# Mutations in an antibody Fv against a Devosiaceae DUF6197 family protein

The target was a DUF6197 family protein from Devosiaceae: MMATVRENLIAAKALIDTPEKWGKGAYEPSPGCFCILGALFEASGRQTAYGAPYDAIERQLPWGNKSGIVKFNDAPETTHADIMALFDRAIAAQVEA

The starting Fv, numbered sequentially along each chain: VH: EVKLHQSGAELVNPGASVKISCKAPGYTFTSRYMEWVKQRPGHGLEWIGEINLGDGSTNYNEKFKDKATFTADTSSNTAYMQLSSLTSDDSAVYYCAKEMLLYWGQGTTVTVSS VL: DIELTQSPSSMYASLGERVTITCKASQDVKYLVNWFQQKPGKSPKTLIYHASRLADGVPSRFSGSGSGQDYSLIISSLEFEDMGIYYCLQLYSDPVTFGGGTKLELK

Structure prediction before any mutation:
Amino acid sequence: MMATVRENLIAAKALIDTPEKWGKGAYEPSPGCFCILGALFEASGRQTAYGAPYDAIERQLPWGNKSGIVKFNDAPETTHADIMALFDRAIAAQVEA
Amino acid sequence: EVKLHQSGAELVNPGASVKISCKAPGYTFTSRYMEWVKQRPGHGLEWIGEINLGDGSTNYNEKFKDKATFTADTSSNTAYMQLSSLTSDDSAVYYCAKEMLLYWGQGTTVTVSS
Amino acid sequence: DIELTQSPSSMYASLGERVTITCKASQDVKYLVNWFQQKPGKSPKTLIYHASRLADGVPSRFSGSGSGQDYSLIISSLEFEDMGIYYCLQLYSDPVTFGGGTKLELK
């Protein structure tokens, strides 16, 4: 039984659902602290950060760029609230589709 | 293994155009972008640009914006690159690549006759 | 454009030797560096992506490290089939750019 894209996004969001669990600069910049790619990797059962959940997040960025997730996560001005809003948009898009 | 299949080698006259195809049968890619790369001896590798297979939008390296034109047929998961006004400088091996340059096609050799 | 400077441009090494190839970017590329190998007449084969992630099917003697502007590809124990040219590339900022390559030859 394989998790849906929506379920994987929810699981990844939960891994970083407080500011202390989210970070910049690496998949896991400190123990138990993840960037978006790190959270996606962990939610996949440590298989890959790529996949349909990755694509779902990328589609919600304000500009089209293949490196957009990393640029957004690591930008100095990006806040944890911004990350949570991004996941929420991606999750909502799965229900609509 | 994931395989990108490119069309075969081309021997063409100066001033002509050539169209190279790149197909990814049987694999669902998660990144929407198809990248194109030029390689020739003495000049290393050069990124030509990319096409978003989801909406058809393109992003060209400024160096190639007047040389290359990308199109795609999303129903067949096939991307195309047309090279126009060919000169000897266009003789090279051209690659397509997917998943942020993780997977590469086999290459298409273009030889512009002198 | 982000320049990538590979070192060395060529080298000789013995079987079983530890080999290190470096790639220096002209600015921070946020770990978005791939390493690939190319043999004469063959297409590129990705070894490492995102600076340190081993590509599927690549032997574990290959590893990558680095951050910011400085990245390395390491072959822990050189084998005969490792001869070829090694390249880095960055995909953080368009245009995607490539290192000049490192030719690895058997001593």

All structures and outcomes here were predicted by a model, and none was measured.

## Round 1: heavy Y33V, light Y31F/Y92I

Heavy Y33 hydrogen-bonded to the backbone of target N65 and rested against N65 and K66. Light Y31 lay against target G25, A26, Y27, L37 and V70, while light Y92 held target K71 through packing and a backbone hydrogen bond. The prediction was that binding went sharply down. The variant could not be placed reliably, and no single mutation could be blamed.

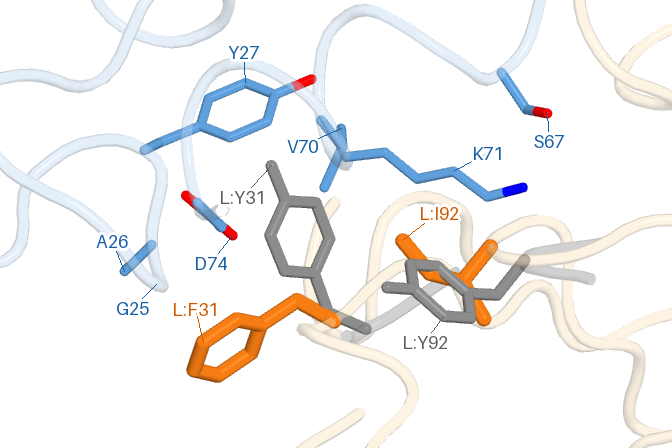
Light Y31F/Y92I near target Y27, V70 and K71, with old side chains gray, new ones orange and target residues blue. Here and below, any dashes link polar atoms that lie close in one sampled model; a bond that most other predictions lack is treated as absent in the text.

## Round 2: heavy T30S

Heavy T30, in CDR-H1, touched target G51 and hydrogen-bonded to its backbone. T30S seemed to enhance predicted affinity, and the variant became the template. Serine, which keeps the hydroxyl but lacks the methyl, only grazed target G51, A52 and D55, so the contacts did not explain the gain.

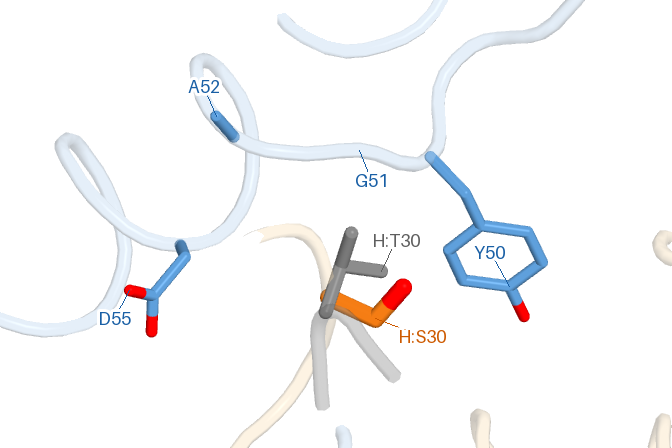
Heavy T30S beside target G51, A52 and D55.

## Round 3: light Y49N

Light Y49, a framework residue, leaned on target Y50. In simulations, the Y49N variant bound far less favorably than the template. No dependable complex emerged, perhaps because a small polar amide could not replace the contact between aromatic rings.

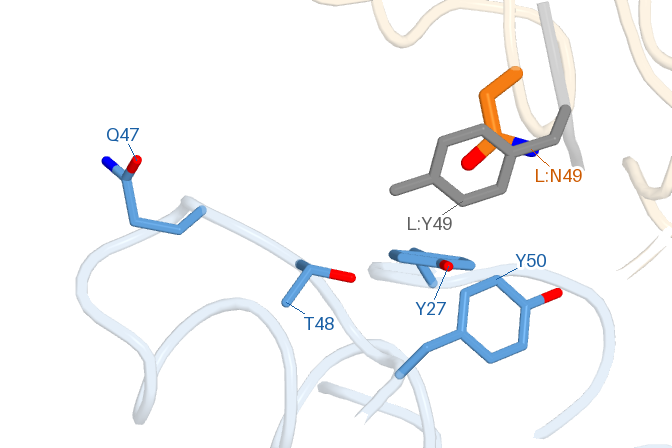
Light Y49N near target T48 and Y50.

## Round 4: light Y49I

The same tyrosine next to target Y50 was changed to isoleucine. Predicted recognition of the target was much poorer, and the binding mode was uncertain. Together with Y49N, this suggested that the site needed tyrosine's size or flat ring, beyond simple hydrophobicity.

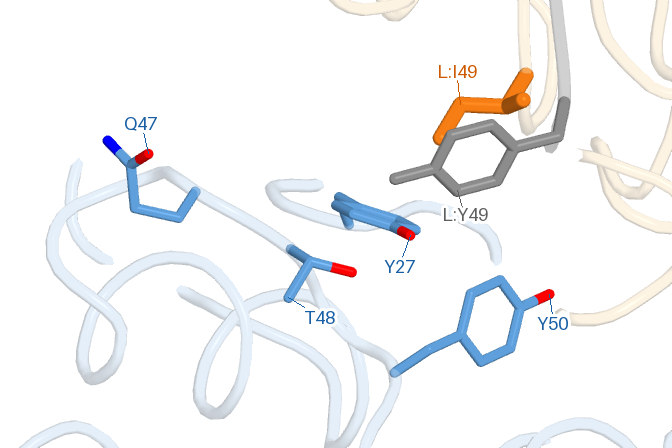
Light Y49I near target T48 and Y50.

## Round 5: heavy Y33T

Heavy Y33, the CDR-H1 partner of target N65 and K66, was now mutated alone. The model's call was weaker binding. Threonine made no lasting target contact, although light V96 settled against target K66. The shorter side chain probably could not carry its hydroxyl to the N65 backbone or cover that loop.

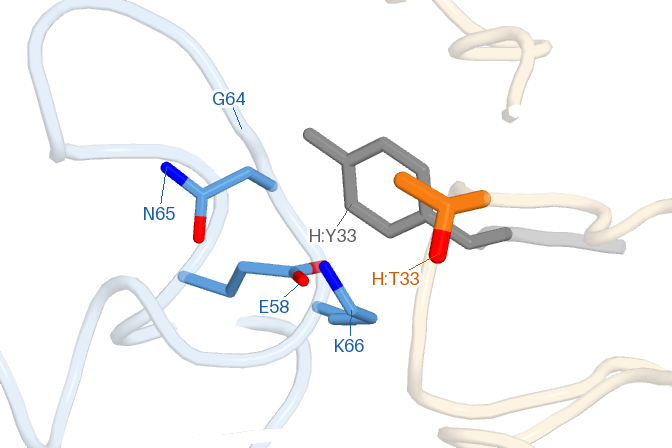
Heavy Y33T by target N65 and K66.

## Round 6: heavy F29L/E35H, light Y31D

Heavy F29 had no stable target contact, heavy E35 touched target K66, and light Y31 covered the patch around target Y27 and V70. The combination seemed to diminish computed affinity greatly and gave no trustworthy structure. Removing an acid beside a lysine, or pushing a charge into a largely nonpolar patch, could each have contributed.

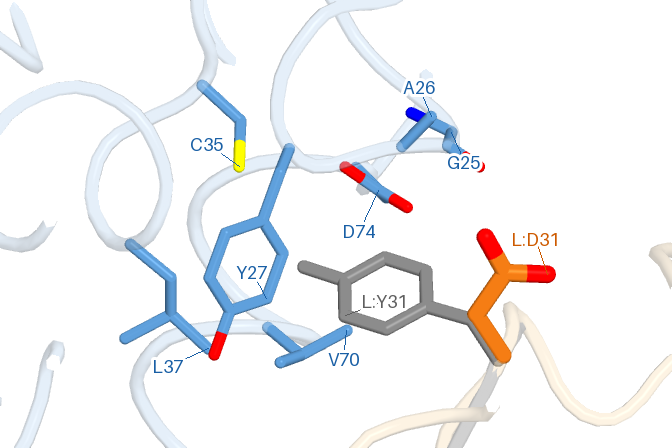
Light Y31D, overlaid on the template's pose, near target Y27, L37 and V70.

## Round 7: heavy E35D, light Y31F/L32I

Heavy E35 met target K66, and light Y31 and L32, in CDR-L1, shared target V70. The modelled variant bound much less favorably than the template and had no well-defined placement. Each change was conservative, which hinted that exact reach or shape mattered somewhere among them.

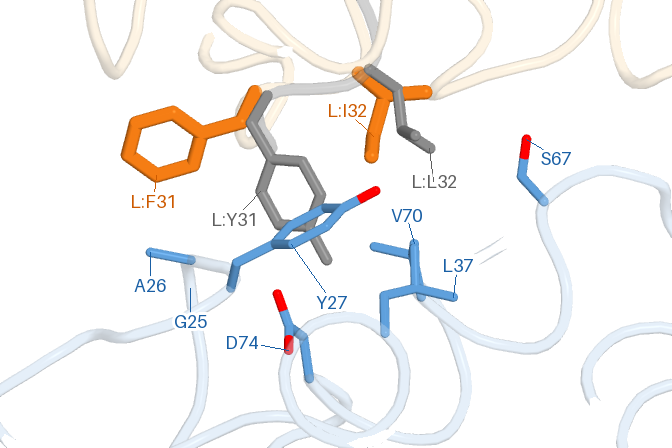
Light Y31F/L32I, overlaid on the template's pose, near target Y27 and V70.

## Round 8: heavy R32M

Heavy R32 lay against target R59 despite their like charges. In the R32M variant, recognition was predicted to be far poorer, with no reliable geometry. Arginine had formed salt bridges with target D55 and E58 in the starting design, so attraction to these helix acids may have outweighed the repulsion.

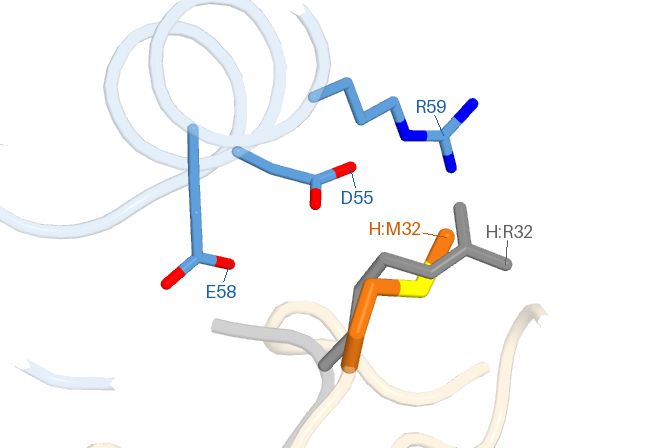
Heavy R32M, overlaid on the template's pose, beside target D55, E58 and R59.

## Round 9: light D94N

Light D94, in CDR-L3, formed a salt bridge with target K66. For D94N, computed binding was steeply down, and the model settled on no clear complex. Asparagine is nearly the same size as aspartate, which pointed to the lost charge as the likely cause.

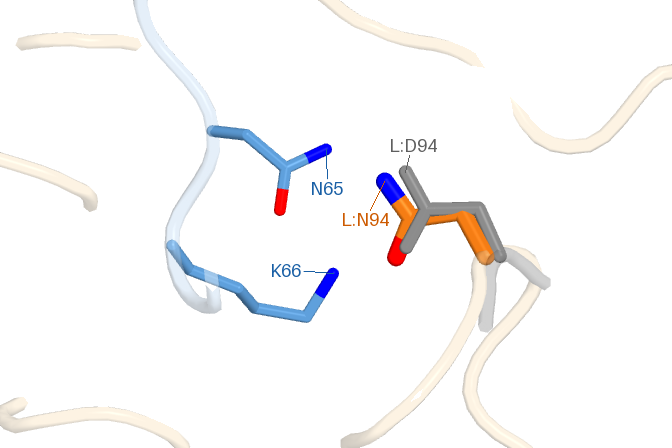
Light D94N, overlaid on the template's pose, by target N65 and K66.

## Round 10: light V96G

Light V96 only brushed target K66. V96G appeared to cut predicted affinity severely, leaving the docking uncertain. So faint a contact did not explain the loss, though glycine may have loosened CDR-L3 or left a cavity near the lysine.

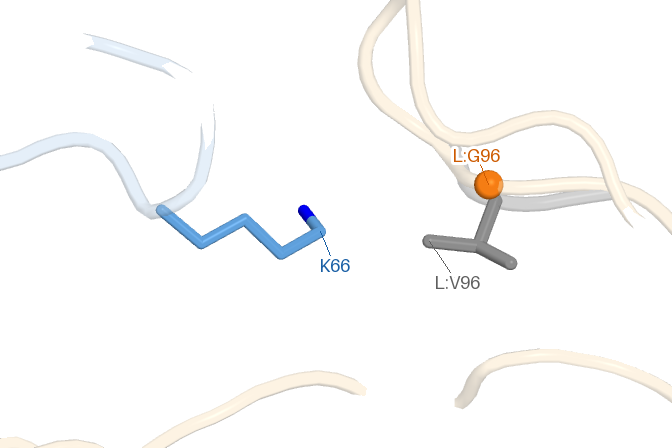
Light V96G, overlaid on the template's pose, near target K66.

## Round 11: heavy F29P, light Y31F/R53N

Heavy F29 made no persistent contact, while light Y31 and R53 both touched target Y27. In simulations, this variant bound far less well than the template and could not be positioned with confidence. Proline might have distorted CDR-H1. Light Y31F had also appeared in rounds 1 and 7, making the missing hydroxyl a suspect, but it was not tested alone.

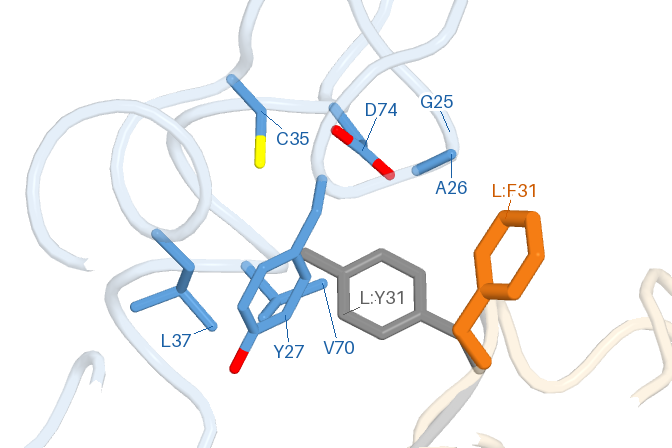
Light Y31F, overlaid on the template's pose, near target G25, A26 and Y27.

## Round 12: heavy L102F, light Y31V/Y92F

Heavy L102, in CDR-H3, rested on target Y50, light Y31 on the target Y27 patch, and light Y92 on target K71. Modelled recognition was much worse, and no credible arrangement was found. Valine may have been too small for its patch, or phenylalanine too bulky beside target Y50.

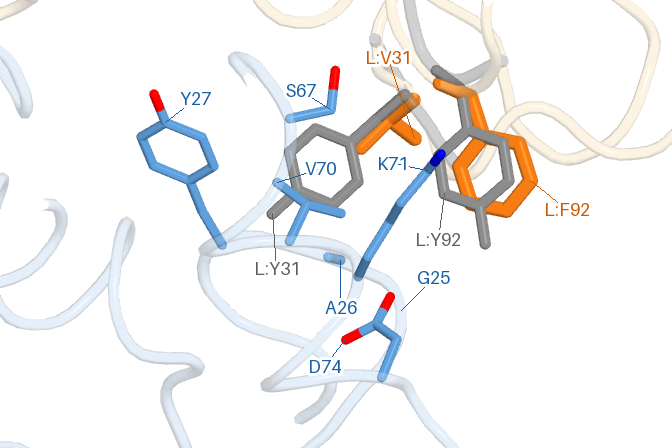
Light Y31V/Y92F, overlaid on the template's pose, near target Y27, V70 and K71.

## Round 13: heavy F29S

Heavy F29, which had no steady hold on the target, was changed alone. Predicted binding was about flat, and the template was kept. Serine skimmed target G51, heavy E99 gained contact with target Y50, and light R53 approached the like-charged target R46. These shifts may have offset each other.

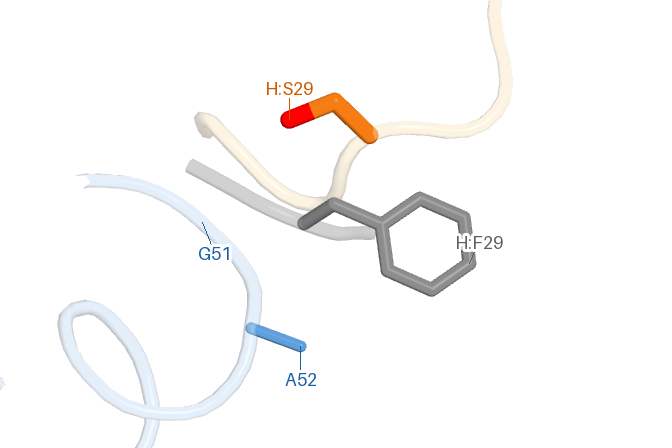
Heavy F29S near target G51 and A52.

## Round 14: heavy L102N, light K30L/L32I

Heavy L102 contacted target Y50, light K30 grazed target V70 and D74, and light L32 sat against V70. The mutations seemed to lower expected affinity. Both new light-chain residues kept those contacts, but heavy N102 scarcely reached target Y50. Light Y31 also lost target L37, while light L91 gained target K66. Thinner hydrophobic packing was a plausible cause, though no mutation was isolated.

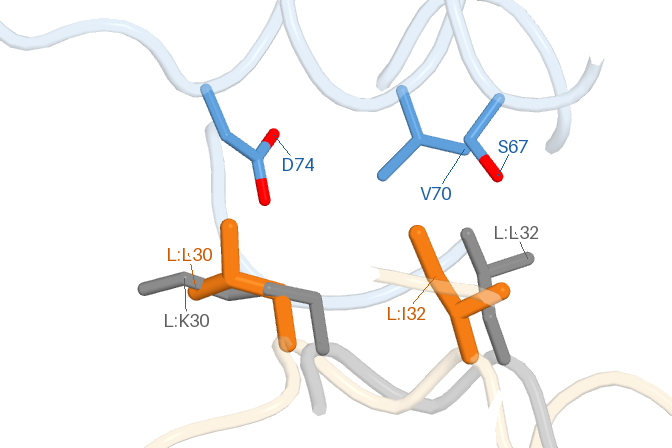
Light K30L/L32I beside target V70 and D74.

## Round 15: heavy R32Y

Heavy R32, next to target R59, was replaced with tyrosine. The simulated variant bound far less favorably than the template, with no convincing pose. As with methionine, a large neutral side chain did not substitute, supporting a role for positive charge near target D55 and E58.

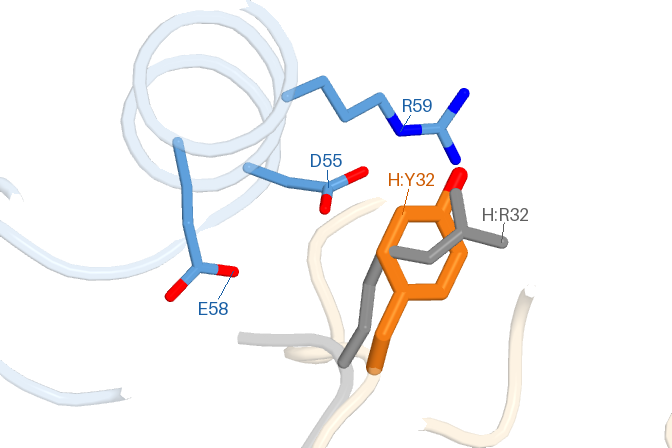
Heavy R32Y, overlaid on the template's pose, beside target D55, E58 and R59.

## Round 16: heavy S57G, light R53K/S93D

Heavy S57 had no stable target contact, light R53 lay on target Y27, and light S93 lightly touched target K71. Predicted recognition was better, and all three mutations entered the template. Heavy G57 still made no steady contact, light K53 kept target Y27, and light D93 formed a salt bridge with target K71. That charge pair was a plausible contributor, but its share could not be separated.

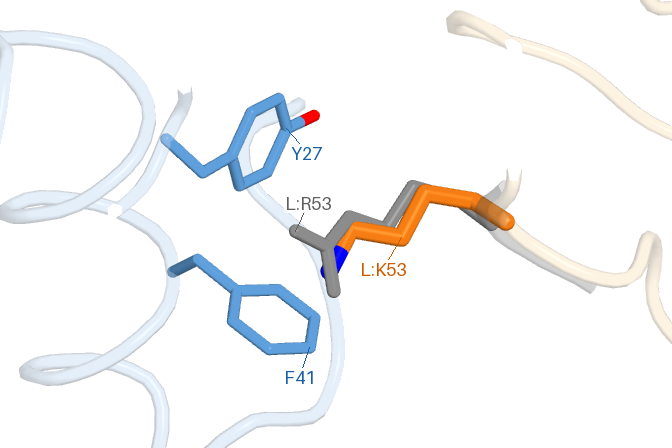
Light R53K near target Y27 and F41.

## Round 17: heavy M100L

Heavy M100, in CDR-H3, nestled against target Y50, K66 and S67. The model's call for M100L was stronger binding, and the mutation was kept. Leucine retained target Y50 and K66 but not S67. Elsewhere, light K53 gained target F41, and heavy Y33 lost a contact with target E58. The less flexible leucine may have fitted at a lower entropic cost, though the contacts did not settle this.

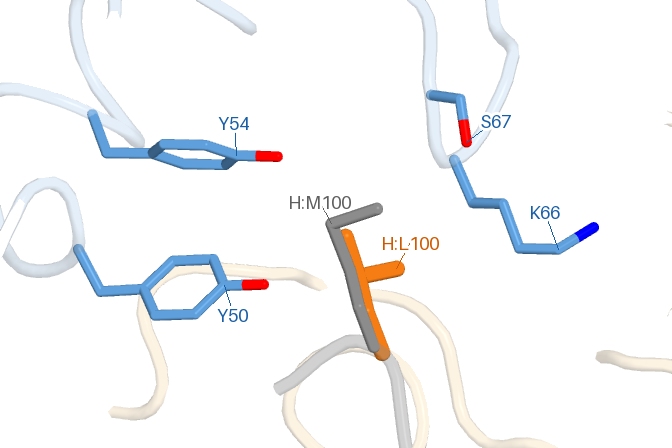
Heavy M100L near target Y50, Y54, K66 and S67.

## The resulting Fv: heavy T30S/S57G/M100L, light R53K/S93D

The best design overall: VH: EVKLHQSGAELVNPGASVKISCKAPGYTFSSRYMEWVKQRPGHGLEWIGEINLGDGGTNYNEKFKDKATFTADTSSNTAYMQLSSLTSDDSAVYYCAKELLLYWGQGTTVTVSS VL: DIELTQSPSSMYASLGERVTITCKASQDVKYLVNWFQQKPGKSPKTLIYHASKLADGVPSRFSGSGSGQDYSLIISSLEFEDMGIYYCLQLYDDPVTFGGGTKLELK

It was predicted to bind far better than the starting Fv, with a confidently modelled interface. In this complex, heavy S30 hydrogen-bonded to the backbone of target G51, and heavy R32 formed a salt bridge with target D55.

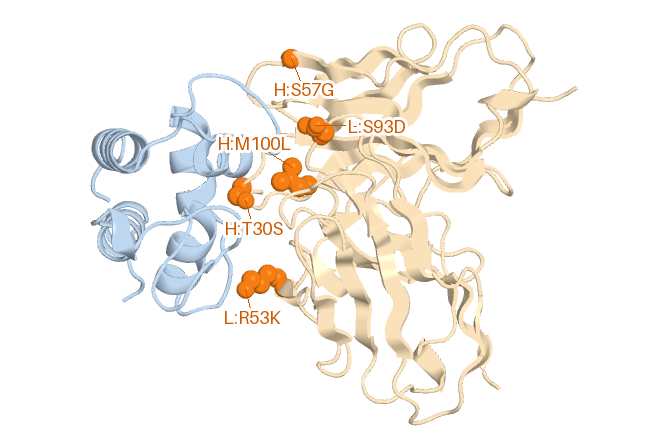
The final complex, with the target pale blue, the Fv pale orange and the mutated side chains as orange spheres.

## What this target wants from a binder

The predictions favored acids around the target's lysines: heavy E35, heavy E50 and light D94 at K66, and light D93 at K71. They also favored a positive residue at heavy 32, near target D55. Target Y50 was best served by tyrosine at light 49, leucines at heavy 100 and 102, and a hydrogen bond from light H50. Heavy Y33 suited the target N65 loop, light Y31 covered the target Y27 and V70 patch, and serine at heavy 30 suited target G51.

The predictions argued against neutralizing heavy R32 or light D94, and against shrinking heavy Y33, light Y49 or light V96. Every variant that changed light Y31 fared far worse, though always alongside other mutations, so tyrosine remained the cautious choice. Heavy F29 tolerated serine without benefit.